The binder covers a surface of an S24 family peptidase from Arcobacter arenosus that is built from several β-strands and their neighboring loops. The strands supply many hydrophobic side chains, while the loops are richer in charged and polar groups.

Target sequence: MKLEYIDIFDDNKTKVLIIQRDLINDEEFNEKSLFALIVDGKSMQPKILDKEVIVVDLSQKIVLDEKIYVVHFEGKMWVKKYDETSQNFISINPEFSHLVYNKDEVHIVGKVLDISR

The binder is a nanobody with three binding loops, CDR1 to CDR3.

Starting sequence: QVQLVESGGGSVQAGGSLRLSCAASGVTDIIYAMGWFRQAPGKQREFVAAISSFGGSTYYADSVKGRFTITRDNAKNTMYLQMDSLKPEDTAVYYCNAVLLSDSGRLEKYWGQGTQVTVSS

The predicted pose of the binder on its target:
């Protein structure tokens, strides 16, 4: 499937991400609520690289253990993994382990789809 | 109702400086990014600079790198463009842009009305 997105960092150009459905490991997602976002930062390395294009399902707001979400707090957005044991959003990269947010402190933007490379 | 209001435009001699501001009001959605575009008479609107909500990373058009600096005050939903070493070719109407992520999962673009910048030789 094709997913159009806007790259504000490249002159607002409309770009197309081509996604093969058999590479999507998630069993359920809402195709009408998918957006591509460019990650800025290293806090989710090695799982998600700086400047990688990720696909977010904005319809999924209920958090599940070990799943990855885009979250928002005080004008900032982050990509984080949810840890049910602590009920916190955490970084995968150990260099950023101090960046921890409780699930009640943030707005859940949506779930990051797990797509094979 | 989302409104973007630019200010700080004006006339300056070549080599001078100006600081543009863009204040966002009526914002209830998440700001994904903000940026500046400009349009000179008879030309297409062109990208100048952008700042993202992911840690405040910035990006600049080649023609302004090293001369212009974009910053953002998240608490005030206000973005700034410091323009140094201005050249006559920087003369244009400068537009503020914001991309908001709505609760319905849509990215929505908003534009200001523009502010004139004129750089004399």
């Amino acid at each position: 499937m094709k997913l159009e997105y806007i790259d504000i960092f490249d002159d607002n150009k409309t770009k197309v991400l081509i996604i093969q459905r058999d590479l999507i490991n998630d069993e359920e997602f809402n195709e009408k609520s998918l957006f591509a976002l460019i990650v800025d930062g290293k806090s989710m390395q090695p799982k998600i690289l700086d400047k990688e294009v990720i696909v977010v399902d904005l319809s999924q707001k209920i958090v599940l253990d070990e799943k990855i979400y885009v979250v928002h707090f005080e004008g900032k957005m982050w990509v984080k993994k949810y840890d049910e044991t602590s009920q916190n959003f955490i970084s995968i990269n150990p260099e950023f382990s101090h960046l921890v947010y409780n699930k009640d402190e943030v707005h859940i933007v949506g779930k990051v789809l797990d797509i094979s490379r | 109702q989302v409104q973007l209001v630019e200010s700080g435009g004006g006339s300056v001699q070549a080599g001078g400086s100006l600081r543009l501001s863009c204040a966002a009001s009526g914002v209830t959605d998440i700001i994904y990014a903000m940026g500046w575009f400009r349009q000179a008479p008879g030309k297409q609107r062109e990208f100048v600079a952008a700042i993202s909500s992911f840690g405040g990373s910035t990006y600049y058009a080649d023609s302004v790198k090293g001369r212009f600096t974009i910053t953002r005050d998240n608490a005030k939903n206000t973005m700034y463009l410091q323009m140094d070493s201005l050249k006559p070719e920087d003369t244009a109407v400068y537009y503020c842009n914001a991309v908001l992520l709505s609760d319905s999962g849509r990215l929505e673009k908003y534009w200001g009305q523009g502010t004139q910048v004129t750089v004399s030789s």

Residues are numbered sequentially along each chain, not by an antibody scheme. All structures here are predicted, and the outcomes come from scoring their interfaces, not from measurement. Each trial modifies the baseline, the best design so far, which changes only when a variant surpasses it.

## Trial 1: N97I/L101Y

In CDR3, N97 grazes target N12 and L101 grazes target V109. What does N97I/L101Y do?

The pair is predicted to be harmful and is dropped. The variant cannot be placed reliably on the target, so neither substitution can be singled out.

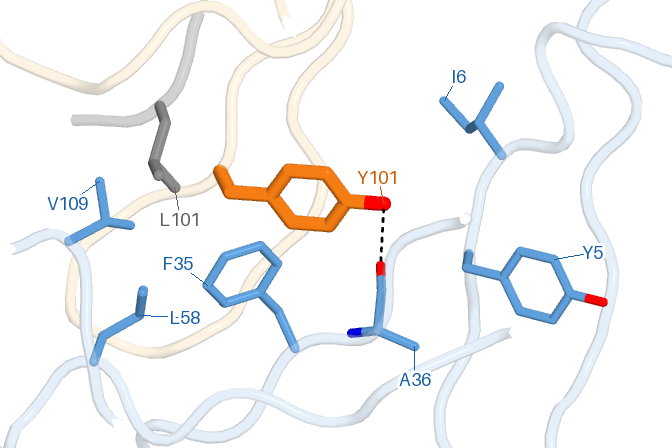
L101Y near target F35, L58 and V109, with the old side chain gray, the new one orange and target residues blue. Dashes in these pictures mark polar contacts in a single prediction; the text follows the consensus of the predictions, so the two can differ.

## Trial 2: R106M

CDR3 residue R106 has no lasting contact with the target. Does R106M matter?

It is predicted to be harmless, and the baseline stays. Methionine finds no steady partner either, which probably explains why the charge is dispensable.

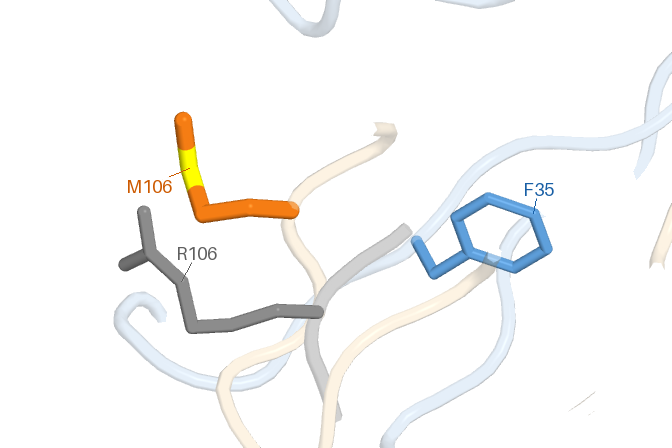
R106M with target F35.

## Trial 3: I30T

I30 in CDR1 rests against target H72 and M77. How does I30T fare?

By the score it is inferior, so isoleucine stays. No dependable pose emerges, but the smaller, more polar threonine plausibly covers the histidine ring and methionine less well.

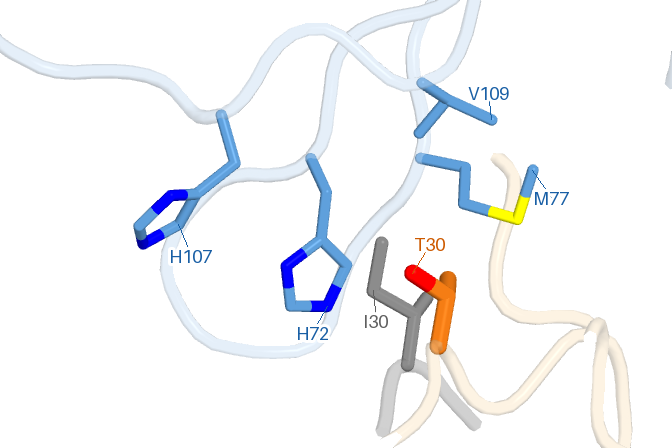
I30T beside target H72 and M77.

## Trial 4: N97Y

Binder N97 only brushes target N12. What comes of enlarging it with N97Y?

The score is about level, and the substitution is not kept. Tyrosine does settle against target N12, so there seems to be room for a ring but little reward.

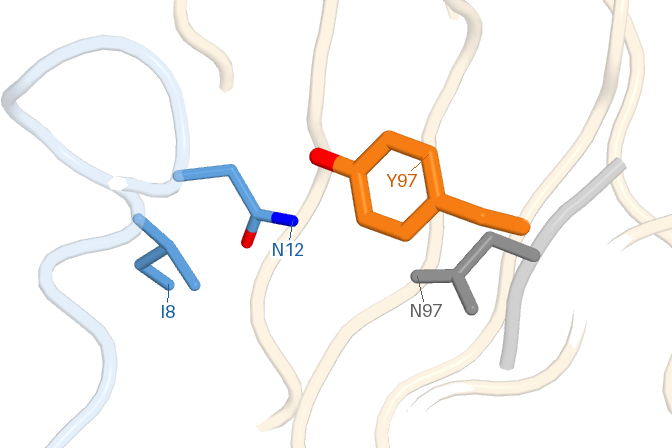
N97Y near target I8 and N12.

## Trial 5: I30T/Y32W

In CDR1, I30 meets target H72 and M77, and Y32 lies on target L37. What happens with I30T/Y32W?

This variant is far inferior by the score and is discarded. It has no reliable pose. Since I30T alone costs less, the bulky tryptophan probably adds to the damage.

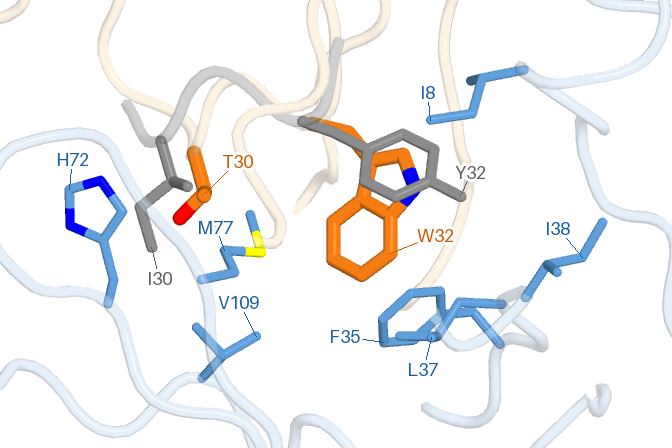
I30T/Y32W among target L37, I38, H72 and M77.

## Trial 6: L101V

Binder L101 just reaches target V109. Does shortening it with L101V make a difference?

The substitution is predicted to be harmless but is not adopted. Valine lies against target F35 while binder I30 picks up target V109, apparently an even trade.

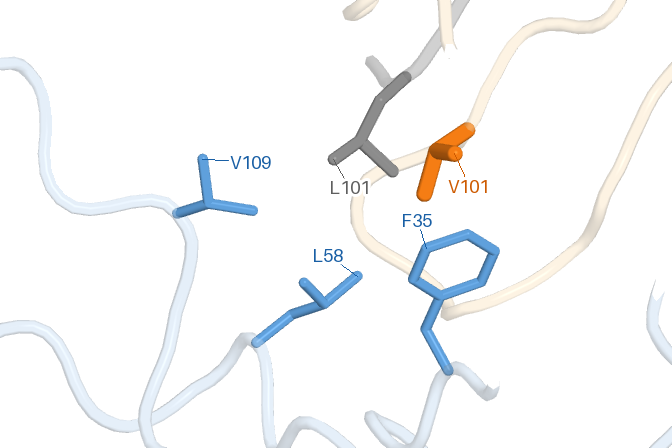
L101V with target F35, L58 and V109.

## Trial 7: A50P/L107W

A50 in CDR2 skims target I8, and L107 in CDR3 leans on target F35. What is the effect of A50P/L107W?

The pair is far superior by the score and becomes the baseline. W107 spreads across target E4, Y5, I6, F35 and L37 and hydrogen-bonds to the E4 backbone, while P50 only brushes target I8 and N12. Elsewhere, binder Y32 reaches target I6, and the backbones of binder G56 and S57 bond to target D40.

An aromatic ring may cover this largely hydrophobic patch better than leucine, and proline may steady CDR2. Neither is tested alone, so the credit cannot be divided.

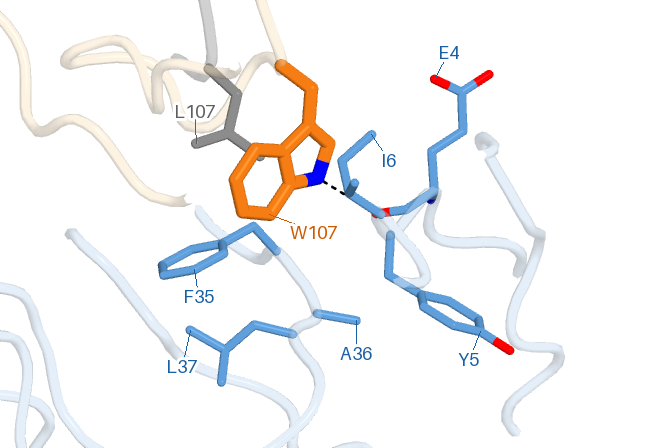
L107W against target E4, Y5, I6, F35 and L37.

## Trial 8: G105R

G105 in CDR3 lightly touches target F35 and L58. What does a long, charged side chain do in G105R?

It is predicted to be harmless, and glycine stays. Arginine lies along target S33 and L58, and other packing shifts, but binder Y59 loses its hydrogen bonds to target D11. Gains and losses may cancel.

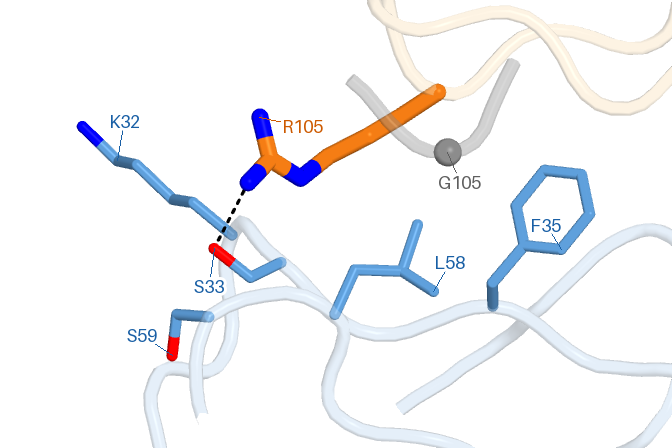
G105R near target S33, F35 and L58.

## Trial 9: V99I

V99 in CDR3 sits against target I6. Does the extra carbon of V99I register?

The score hardly moves, leaving the baseline as it is. Isoleucine meets the same target residue and seems to do the same job.

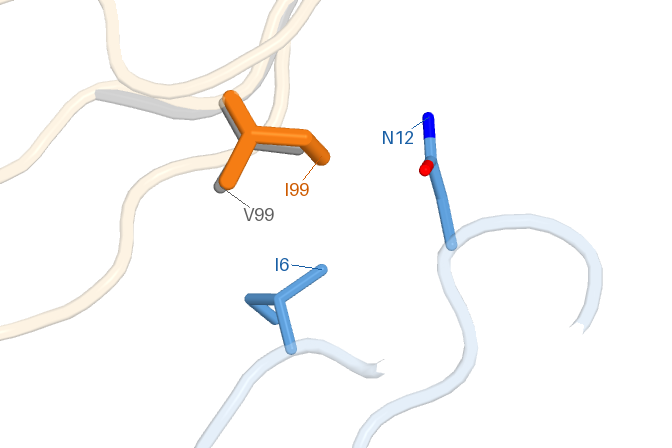
V99I beside target I6 and N12.

## Trial 10: G56N

G56 in CDR2 hydrogen-bonds through its backbone to target D40. How does G56N compare?

It is neither superior nor inferior by the score and is left behind. Asparagine keeps that bond, adds one to the D40 backbone and nestles against target D40 and G41. These contacts do not explain the lack of gain.

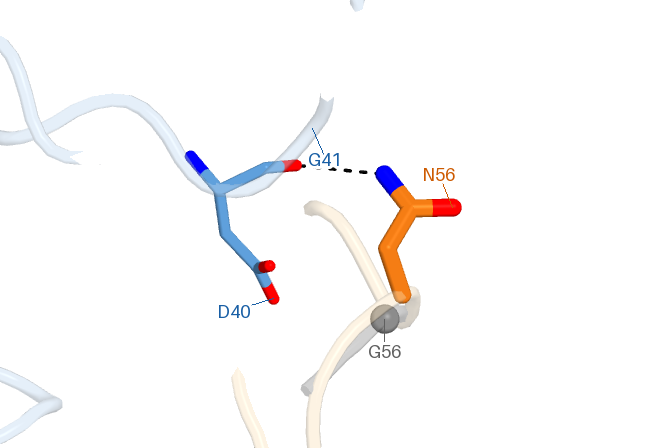
G56N with target D40 and G41.

## Trial 11: Y59E

Y59 in CDR2 rests on target F9 and hydrogen-bonds to target D11. What follows from Y59E?

The exchange is predicted to be harmless, though tyrosine is retained. Glutamate forms a salt bridge with target K51, which may compensate for the lost contacts.

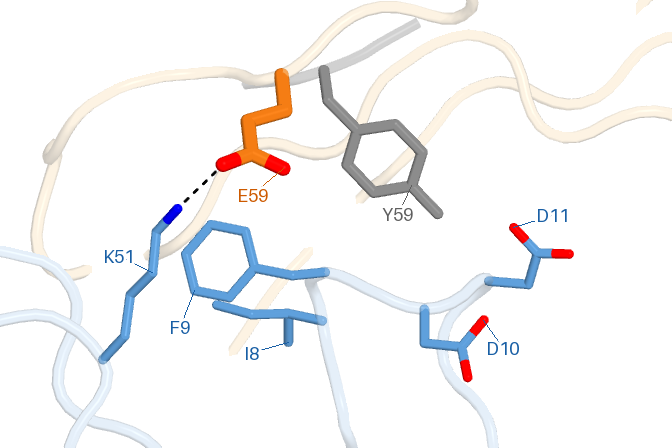
Y59E near target F9, D11 and K51.

## Trial 12: D103F

D103 in CDR3 makes glancing contact with target L58. What if D103F replaces its charge with a ring?

The variant roughly ties the baseline and is not kept. Phenylalanine merely skims target L58 and H107, and binder N97 loses a hydrogen bond to target N12. The position seems too peripheral to bury a ring.

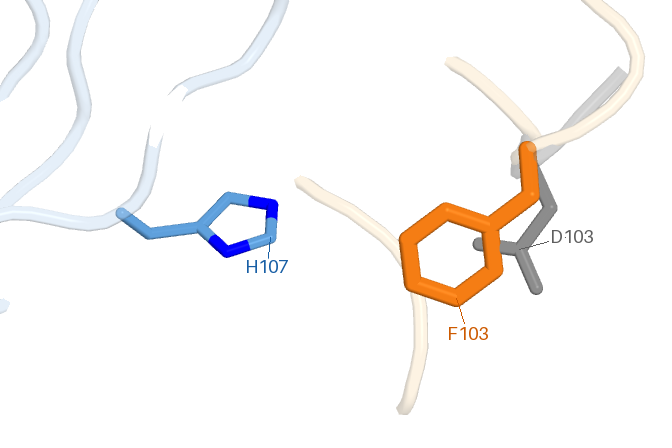
D103F with target H107.

## Trial 13: S102A/S104E

In CDR3, S102 has no steady partner and S104 grazes target L58. Does S102A/S104E change anything?

Together they are predicted to be harmless, and both serines stay. A102 brushes target L58 and E104 brushes target K32, probably too lightly to matter. Packing shifts elsewhere, and binder Y59 loses its bonds to target D11.

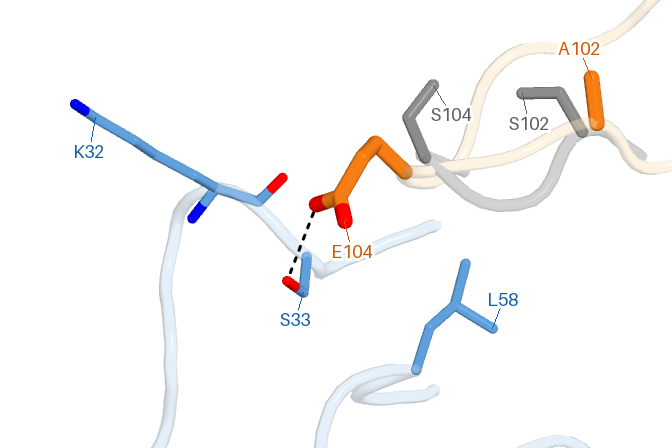
S102A/S104E near target K32, S33 and L58.

## Trial 14: G55E

G55 in CDR2 scarcely reaches target K76. What does G55E bring?

It is predicted to be helpful and joins the baseline. E55 forms a backbone-to-backbone hydrogen bond with target D40, lies against target D40, G41, W78 and F96, and bonds to the backbone of target K42 and S43. Backbone NH groups in a loop are good partners for a carboxylate, which likely accounts for the gain.

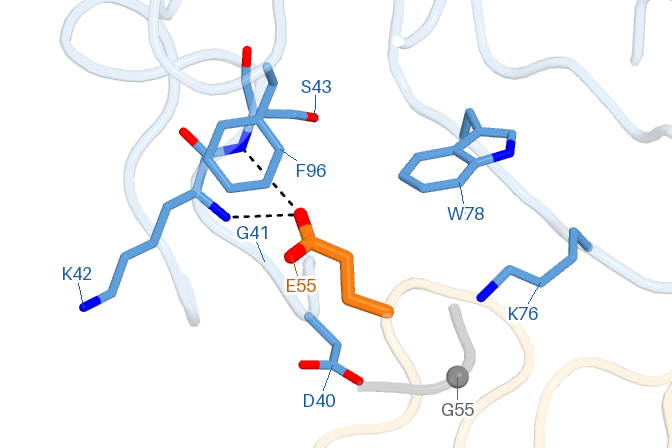
G55E among target D40, G41, K42, S43, W78 and F96.

## Trial 15: V99I/W107F

Binder V99 touches target I6, while binder W107 covers target Y5, I6, F35 and L37 and bonds to the E4 backbone. How does V99I/W107F fare?

By the score it is superior, and both substitutions are carried forward. I99 contacts target I6 and N12, while F107 keeps only target I6 and F35. In CDR2, F54 gains target V39 and V70, E55 adds a bond to target S43, and S52 and F54 stop packing against target D40.

V99I alone is neutral on an earlier baseline, which hints at a role for phenylalanine without isolating it. A compact ring may suffice here and let the rest of the binder seat better.

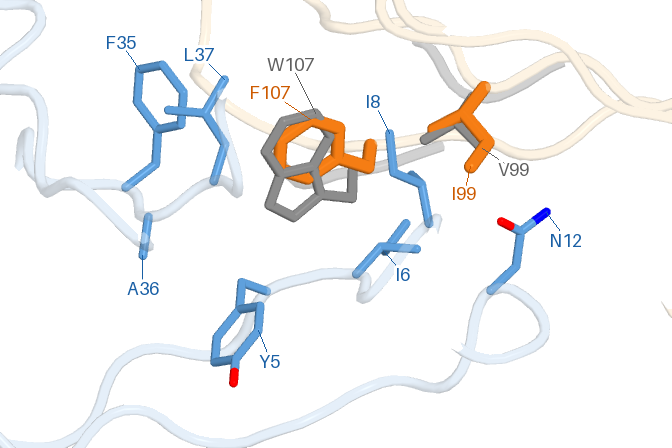
V99I/W107F with target I6, N12, F35 and L37.

## Trial 16: E55N

Binder E55 hydrogen-bonds to target D40, K42 and S43 and rests against G41 and W78 there. What is the result of E55N?

It is predicted to be very harmful, so glutamate stays. Asparagine only grazes target D40 and K76, and binder F54 loses its backbone bond to K76, although binder R72 gains a bond to target G75. Shorter and uncharged, asparagine probably cannot engage the loop as glutamate does.

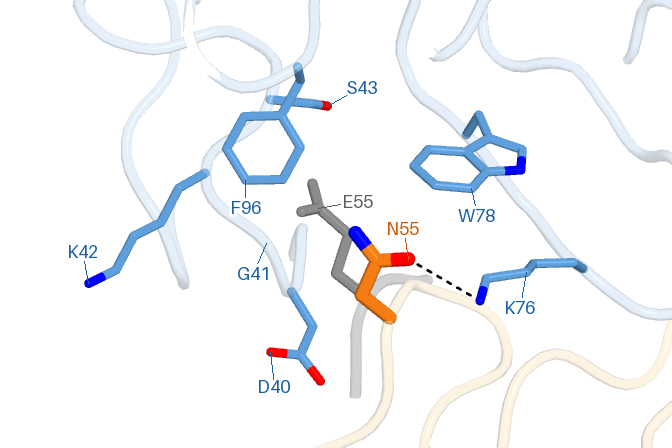
E55N near target D40, K42, S43 and K76.

## Trial 17: S57D

S57 in CDR2 hydrogen-bonds to target D40, D50 and the G41 backbone. How does S57D compare?

The variant is inferior by the score and is set aside. Aspartate makes only faint contact with target D40 and K42. Neighboring binder residues gain contacts with D40, but binder F54 loses target V39, V70 and K76. The likely cause is that a hydroxyl donor gives way to a negative charge beside acidic residues.

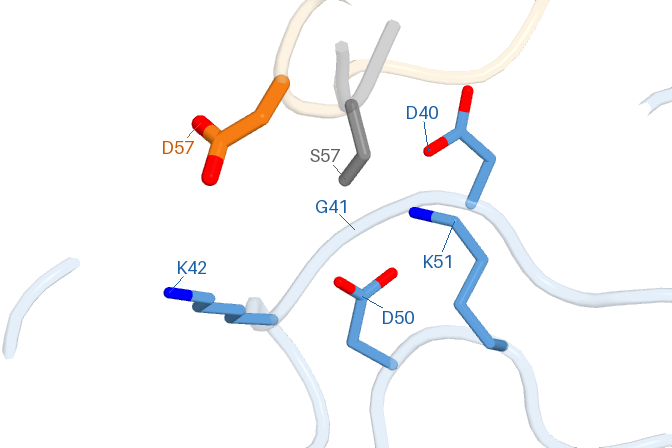
S57D beside target D40, K42 and D50.

## Trial 18: Y32D/F54S

Binder Y32 lies on target I8 and L37 and bonds to the I38 backbone. Binder F54 sits among target L37, V39, V70, M77, W78 and V79. What does Y32D/F54S do?

The pair is predicted to be very harmful and is not kept. No trustworthy pose results. Small polar residues would presumably leave this hydrophobic surface uncovered, but the share of each substitution is unknown.

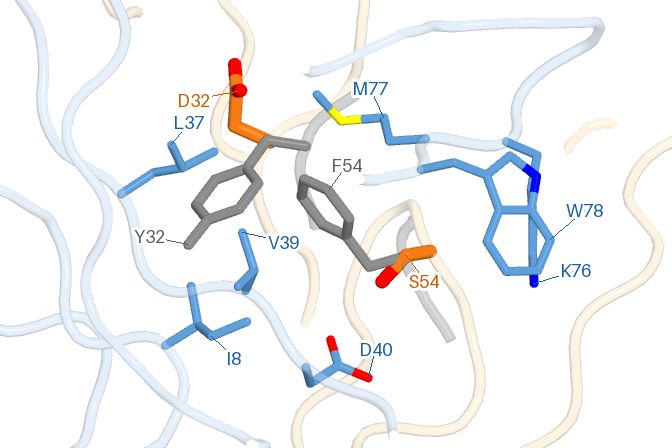
Y32D/F54S laid onto the baseline's pose, with target I8, L37, V39, M77 and W78.

## What this target wants

The best design comes from trial 15. It carries A50P/G55E/V99I/L107F relative to the start, is far superior to it by the score, and has a confidently predicted interface.

Final sequence: QVQLVESGGGSVQAGGSLRLSCAASGVTDIIYAMGWFRQAPGKQREFVAPISSFEGSTYYADSVKGRFTITRDNAKNTMYLQMDSLKPEDTAVYYCNAILLSDSGRFEKYWGQGTQVTVSS

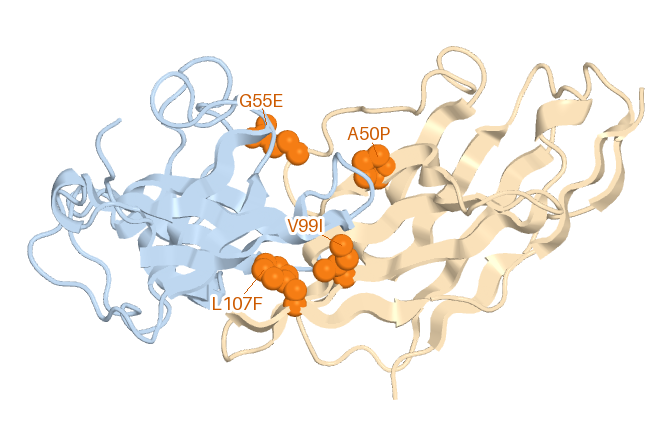
The whole final complex, with the target pale blue, the binder pale orange and the side chains that differ from the start as orange spheres.

The predictions favor hydrophobic cover for the target's strands: binder I30 on target H72 and M77, binder Y32 on target I8 and L37, and binder F54 in the patch around target V39 and W78. In CDR3 they favor an aromatic residue at 107 over target I6 and F35, with the best result from phenylalanine alongside binder I99 and P50.

At the target loop from D40 to S43, they favor hydrogen bonding from CDR2, with a long, acidic glutamate at 55 and a small hydroxyl at 57. Binder positions 56, 59 and 102 to 106 tolerate the substitutions tried without benefit, and added contacts alone do not ensure stronger predicted binding.

The predictions argue against threonine at binder position 30, especially with tryptophan at 32, and against asparagine at 55, a negative charge at 57, the N97I/L101Y pair, and removing the rings at 32 and 54 together.